# Minibinder swaps against a Quercus lobata peptidase A1 domain

A phenylalanine on a strand near the target's N terminus offers a binder both backbone to pair with and an aromatic ring to pack against. The target is a peptidase A1 domain-containing protein from Quercus lobata, possibly just one domain of it, and the binder has 73 residues. All structures and outcomes are computed, so each effect on binding is a computational prediction, not an experimental measurement.

Target: MHSNGANSKPQAFHLPIRKDDVTLQYYTSFEVGPTEFIVNAVIDLGAPFLWFNCADGYNFSSYNPVPCGSSKCKTAKGIGCLGCNGTPRPGCTNDTCSLYSYNPFNNSLRSGGLGEDNIYVYETDGISVLLHINVPRFPFVCADSGSLVGLAKGTKGILGLGRTQIAFTNAACKCI

Starting binder: MSKDEPAIVLKKKDGKLYIAAFSLHNGKKIIIVEIDPDNLDPEKAQEQLEYVMEYGEPKPSDSKYKKKVIELN

The predicted pose of the binder on its target:
């Protein structure tokens, strides 16, 4: 069997944008984990990575913590180790790489666990919005409900489009 | 299905993802602003994206984020 042409790959990611009329924030939507777990996240070009509330309905076997001391933790500029005070869950397994998630709308800085999972984001060929594509092992920091104060209603966190190695603009690039 | 809704497109060019915003203009999606992630001023870029989403054109005071009219059809 022979291929006579280049393999077709998605040309672009498509992030649908909605505006929250109360906060005036703009947010997007994507899925995390197996499928159908929807994260609405505020768009922030100054934010260094994705963070979202993992404490509300997100507990899937596809989640993989990033261990503190790992090369992935060093690449992410991790600040230490985070454990669980209780039953392990996403964001707080033993020896999880810790980062600060920042909410600029309430000026709060909270530590959270770095992990990875599949995310599903729409693709586009420049004409149509196509199906979701899988971005595997996509990094994010888990936060909790206290981290969400001041965000657009219905959002679970912030999708950072900044320049860090774990931001969407770098971490998702190879998938298209 | 709201395929005519505003969107951010992250388009791969030369091995990196450029951030593009578009709005509707006469029923067509037009790329208004394209942001090089390596030349990103986050505050100005955010302001430009939000301005484009609100007003359908680049904010005039920042020549770094020049209007590009690219029909996505």

That phenylalanine is target Phe13. At the start, the binder's first strand pairs with the target from Gln11 to Ile17, binder Leu10 and Leu17 cover Phe13 and Phe168, and the binder's helix lies against target Tyr26 and Leu45. Each candidate is built on the current lead, the best design so far, and compared with it.

## L10F

With L10F, the rank is about the same, so the starting design stays. The larger strand residue keeps target Phe13, Leu15 and Phe168 and also reaches Leu161 and Thr169. Binder Ile8 and Leu49 lose packing, which may cancel any benefit.

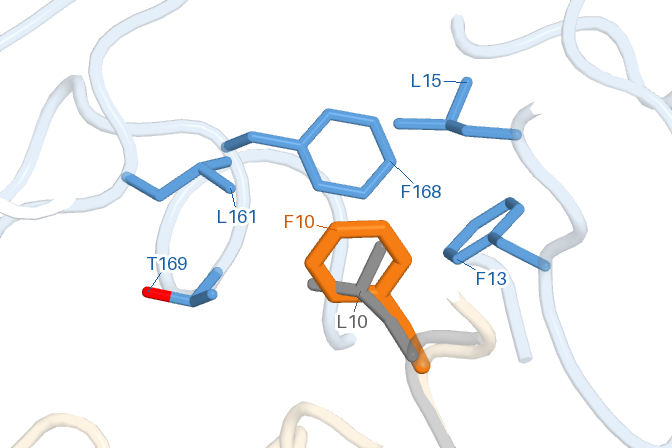
L10F among target Phe13, Leu15 and Phe168, with the old side chain gray, the new one orange and target residues blue. The close-ups each come from a single predicted structure, whose polar contacts are dashed; a bond that most other predictions lack is treated as absent in the text.

## L40N

L40N ranks higher and becomes the current lead. The loop leucine packs on target Arg163, whereas asparagine has no steady contact. The pose shifts, bringing binder Ile8 onto target Leu161 and binder Leu10 onto Thr169 while other contacts lapse, so the benefit is probably indirect.

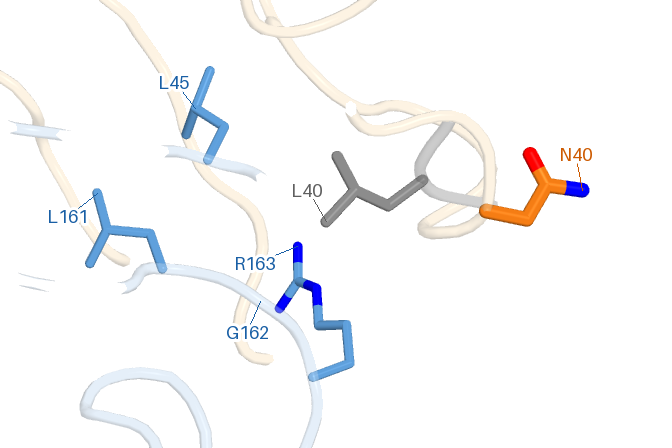
L40N near target Leu161 and Arg163.

## I19V, N39V, A45L

Together, I19V, N39V and A45L rank far lower. Binder loop residue Asn39 hydrogen-bonds to target Arg163, which a valine side chain cannot do. Binder Val19 loses a marginal contact, and position 45 still packs on target Leu45. The missing hydrogen bond is a plausible cause, though it is not isolated.

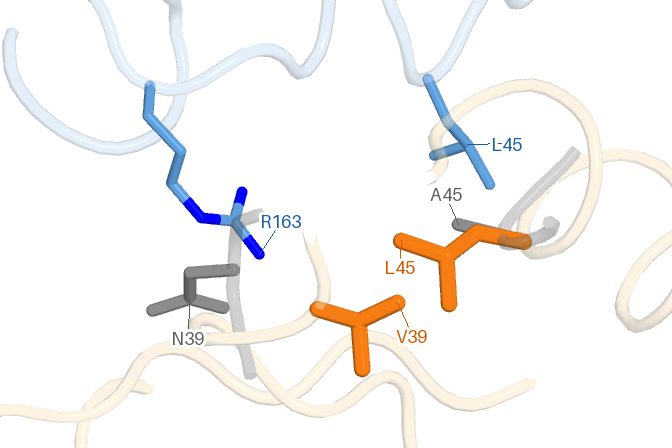
A45L and N39V with target Leu45 and Arg163.

## E5Q, K12G, L72Q

The candidate with E5Q, K12G and L72Q ranks far lower and cannot be placed confidently. In the lead, binder Lys12 pairs with target Gln11, packs on Phe13 and forms a salt bridge with Glu123. Glycine removes that side chain and may loosen the strand. Binder Leu72, against target Gly126, is also replaced; Glu5 has no regular partner to lose.

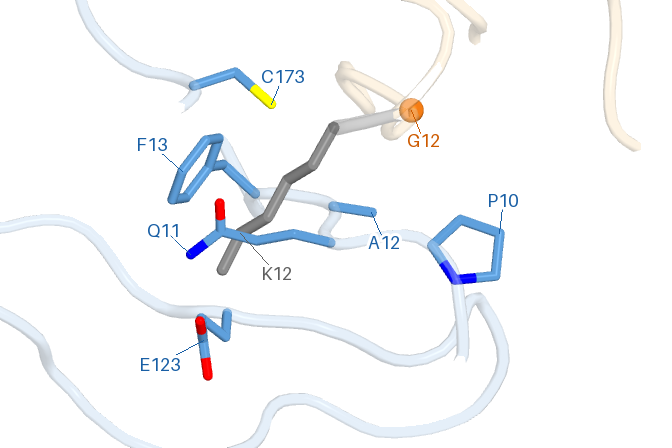
K12G beside target Gln11, Phe13 and Glu123.

## S23V, A45L, E57Y

S23V, A45L and E57Y rank far higher, and all three carry forward. Their own contacts explain little: binder Val23 grazes target Gly126, the new helix leucine grazes target Leu45, and binder Tyr57 has no steady partner. The pose shifts, however, and binder Glu5, Pro6 and Val9 gain packing on target Arg18, Ile17 and Thr124 respectively. A better-seated strand may be responsible.

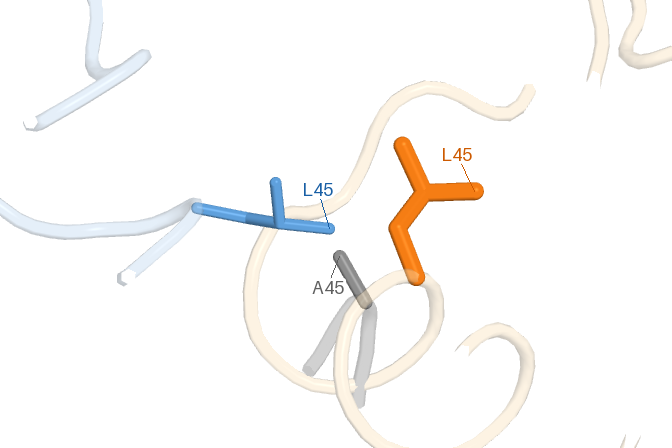
A45L next to target Leu45.

## P6F, I8L, I70N

Combining P6F, I8L and I70N gives a lower rank. Backbone pairing survives, and binder Phe6 packs on target Ile17 as proline does. But binder Leu8 misses target Ile43, Asn70 largely gives up target Ile127, and Glu5 loses its salt bridge with target Arg18. Side-chain fit seems to matter beyond pairing alone.

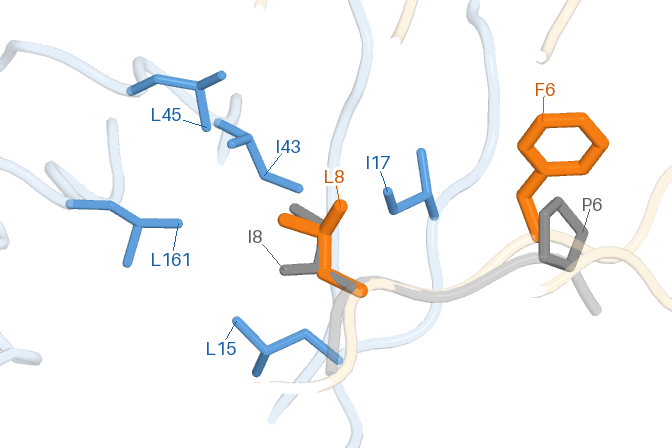
I8L and P6F with target Leu15, Ile17 and Ile43.

## K11Y

On its own, K11Y ranks far lower. The strand lysine only brushes target Gln11 and Ala12, and tyrosine only brushes Ala12 and Ile176. Elsewhere, binder Leu10 comes off target Phe13 and binder Lys16 off Asn170, suggesting that the ring disturbs how its neighbours sit.

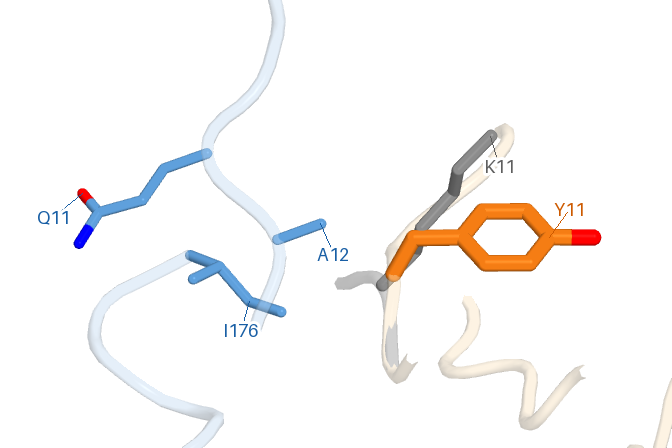
K11Y near target Gln11, Ala12 and Ile176.

## K3R, L10V, Q46D

A far lower rank follows K3R, L10V and Q46D, with no reliable binding position found. Valine may be too short to replace binder Leu10 among target Phe13, Leu15 and Phe168. Aspartate is poorly suited to donate the hydrogen bond that binder Gln46 makes to the backbone of target Leu45. Binder Lys3 is peripheral, so the other swaps are likelier causes.

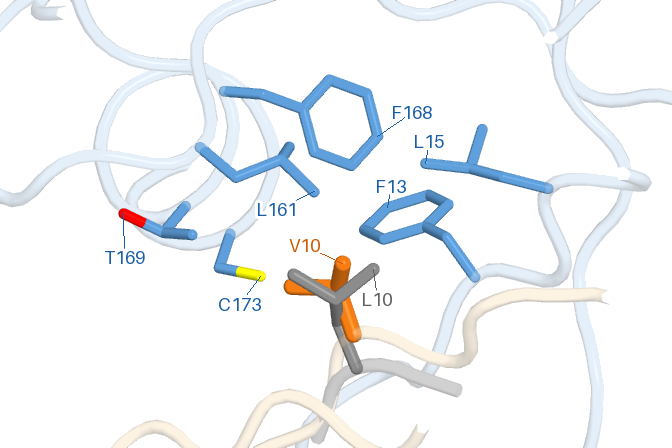
L10V among target Phe13, Leu15 and Phe168.

## L10I, L17A, E54K

The set L10I, L17A and E54K ranks far lower, and the pose shifts. Binder Leu17, on the second strand, spans target Phe13, Phe168, Thr169, Ala172, Cys173 and Ile176; alanine packs only on Thr169. Binder Ile10 no longer packs on target Phe13 or Leu15, and Lys54 forfeits a salt bridge with target Lys19. Uncovering the hydrophobic patch probably costs the most.

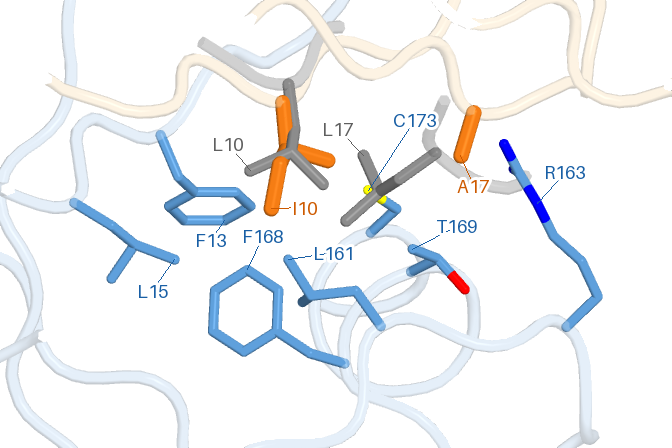
L10I and L17A facing target Phe13, Phe168 and Thr169.

## S2R

S2R leaves the rank essentially unchanged and is not kept. Serine in the binder's N-terminal loop skims target Val129, and arginine finds no lasting partner, as expected of a position outside the main interface.

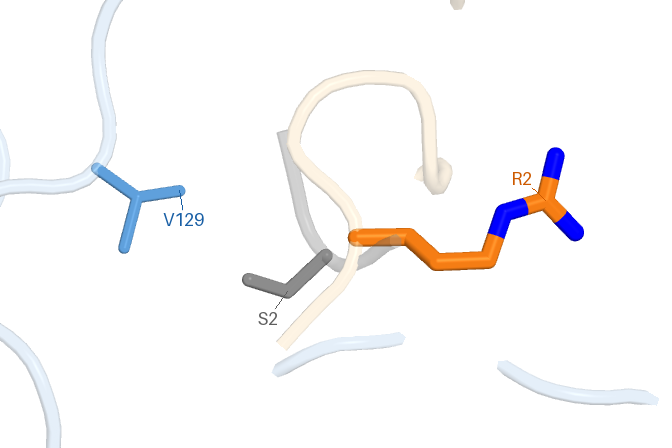
S2R near target Val129.

## I19V, N40L, K44E

This candidate, with I19V, N40L and K44E, ranks higher and takes over as the current lead. Binder Val19 touches target Leu45 and Leu161 more lightly than isoleucine does, the restored Leu40 grazes target Arg163 just as asparagine does, and Glu44 has no steady contact. The gain may come from the helix: binder Leu45 now packs on target Leu45, and binder Gln46 adds a hydrogen bond to the backbone of target Ile43.

With I19V and A45L both accepted, N39V looks more suspect in the earlier trio, although the background differs.

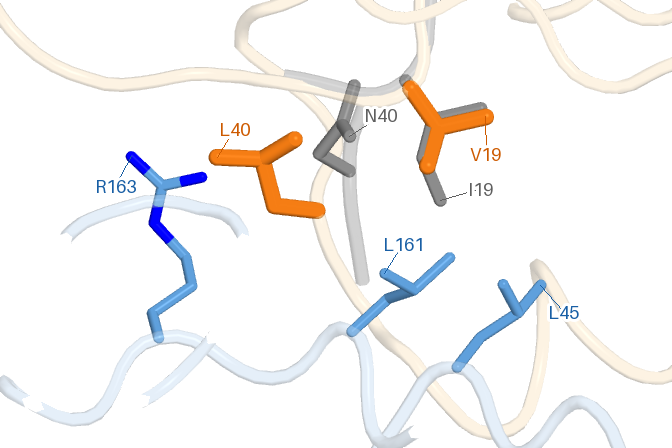
I19V and N40L with target Leu45, Leu161 and Arg163.

## P6L, K16E, Q46D

P6L, K16E and Q46D together rank far lower. Binder Leu6 keeps target Ile17, and Glu16 turns a like-charge encounter with target Arg163 into a salt bridge. Binder Asp46 pairs with target Lys19 and Tyr26, but abandons the backbone of Ile43 and Leu45. Binder Glu5 also loses target Arg18. The new charge pairs apparently cannot make up for these losses.

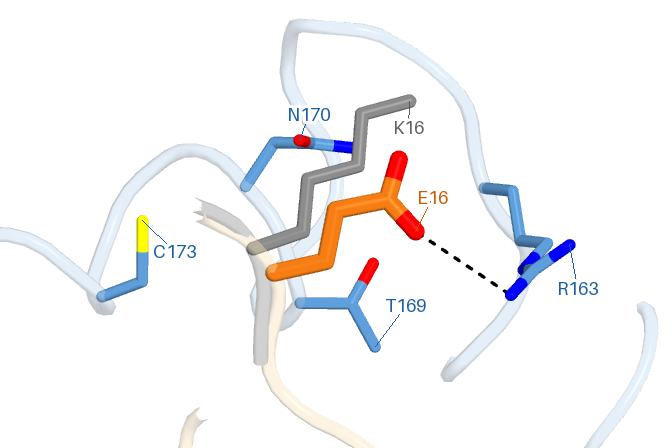
K16E beside target Arg163 and Asn170.

## V9F, L10Y, P42M

With V9F, L10Y and P42M, the candidate ranks far lower and its placement is uncertain. Binder Val9 on target Thr124 and Pro42 on target Gly46 both give way to bulkier residues. Since phenylalanine is tolerated at binder position 10, any trouble from tyrosine may lie in burying its hydroxyl.

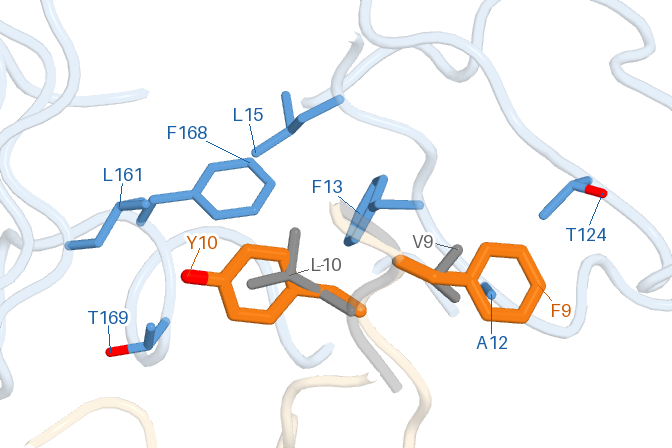
L10Y and V9F with target Phe13, Thr124 and Phe168.

## M53E

The single swap M53E ranks lower. The helix methionine packs on target Ile17 and Tyr26. Glutamate keeps Tyr26, hydrogen-bonds to it and forms a salt bridge with target Lys19, but leaves Ile17. Binder Gln46 also loses its hydrogen bonds to the target backbone. Nonpolar coverage here seems worth more than a charge pair.

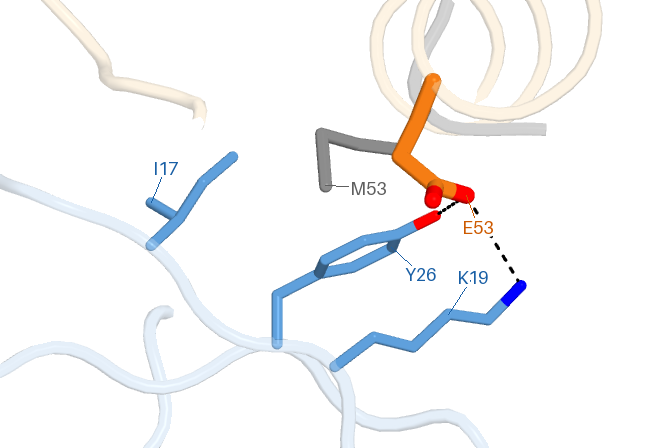
M53E with target Ile17, Lys19 and Tyr26.

## I32L, L49I, E50Q

I32L, L49I and E50Q produce a lower-ranking candidate. Binder position 49 moves from target Ile17 to Tyr26 and Leu45, while Gln50 keeps Tyr26 and position 32 stays marginal. Leaving Ile17 may again be the cost, or β-branched isoleucine may suit the helix less well.

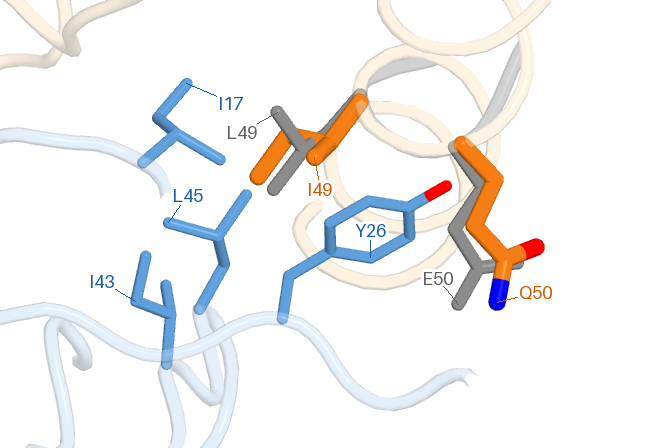
L49I and E50Q with target Ile17, Tyr26 and Leu45.

## A7G, K12M, M53G

The rank is far lower for A7G, K12M and M53G. Binder Gly7 loses alanine's packing on target His14, and Gly53 leaves target Ile17 and hardly reaches Tyr26. Binder Met12 still packs on target Cys173 but lacks lysine's hydrogen bonds to the backbone of Cys173 and Ile176. The glycines may also destabilize the strand and helix.

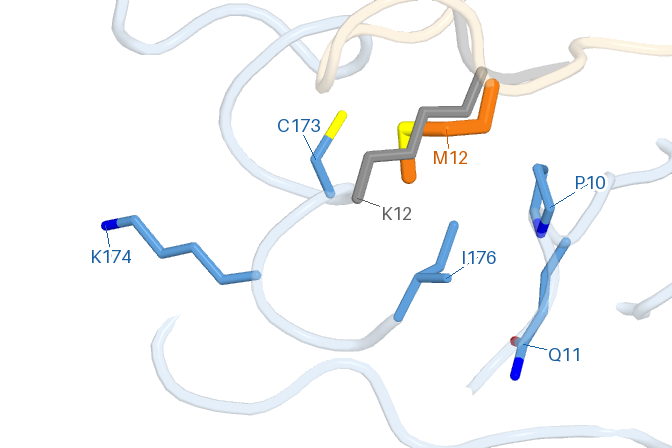
K12M near target Gln11, Cys173 and Ile176.

## E5Q, P6N, I70P

Swapping in E5Q, P6N and I70P ranks lower. Neutral binder Gln5 loses both the salt bridge and the packing with target Arg18. Binder Asn6 keeps its backbone bond to target Ile17 but stops packing on it, while Pro70 retains target Ile127. A looser hold at the start of the strand is the likely cause.

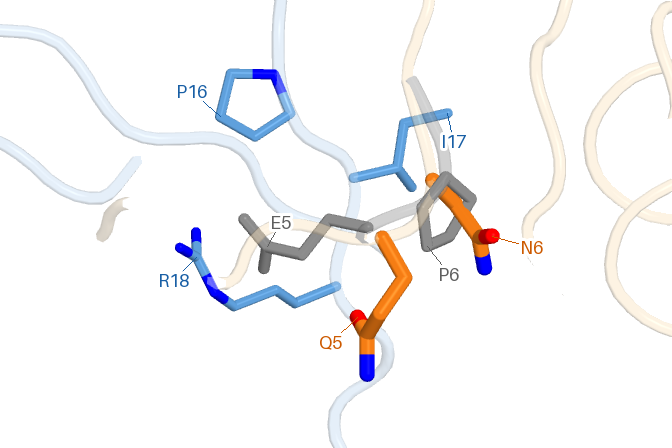
P6N and E5Q with target Ile17 and Arg18.

## E5L

E5L ranks level with the current lead, which stays. Leucine gives up the salt bridge but packs on target Arg18 and Pro16, suggesting that nonpolar contact can stand in for the charge pair.

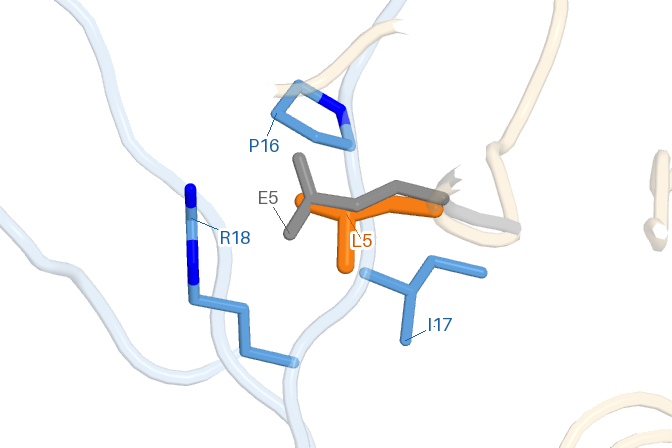
E5L beside target Pro16 and Arg18.

## The resulting design

The best design is the candidate made with I19V, N40L and K44E. Its net swaps from the start are I19V, S23V, K44E, A45L and E57Y. It ranks far higher than the starting design, and its interface is predicted with confidence.

Final binder: MSKDEPAIVLKKKDGKLYVAAFVLHNGKKIIIVEIDPDNLDPEELQEQLEYVMEYGYPKPSDSKYKKKVIELN

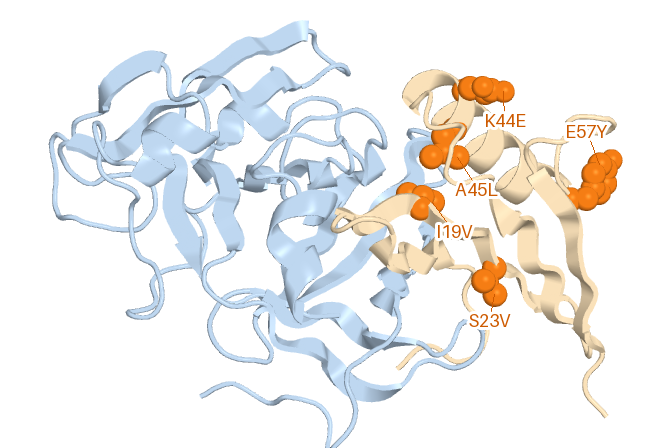
The final complex, with the target pale blue, the binder pale orange and side chains that differ from the start as orange spheres.

## What the target wants

The predictions favor a binder strand paired with target Phe13, Leu15 and Ile17, carrying Pro6, Ile8 and leucine or phenylalanine at position 10. Binder Leu17 covers the hydrophobic patch from target Phe13 to the Phe168 helix, and binder Lys12 donates hydrogen bonds to the backbone just beyond. Position 5 accepts glutamate or leucine against target Arg18.

On the binder's helix, they favor nonpolar Leu49 and Met53 over target Ile17, and Gln46 reaching the backbone of target Ile43 and Leu45. Much of this rests on grouped swaps, and the gains arise at the margins, apparently by reseating these contacts.

The models argue against tyrosine at binder position 11 and glutamate at 53. Less directly, they discourage shrinking Leu10 or Leu17, placing glycine in the contacting strand or helix, and trading packing or hydrogen bonds to the target backbone for new salt bridges.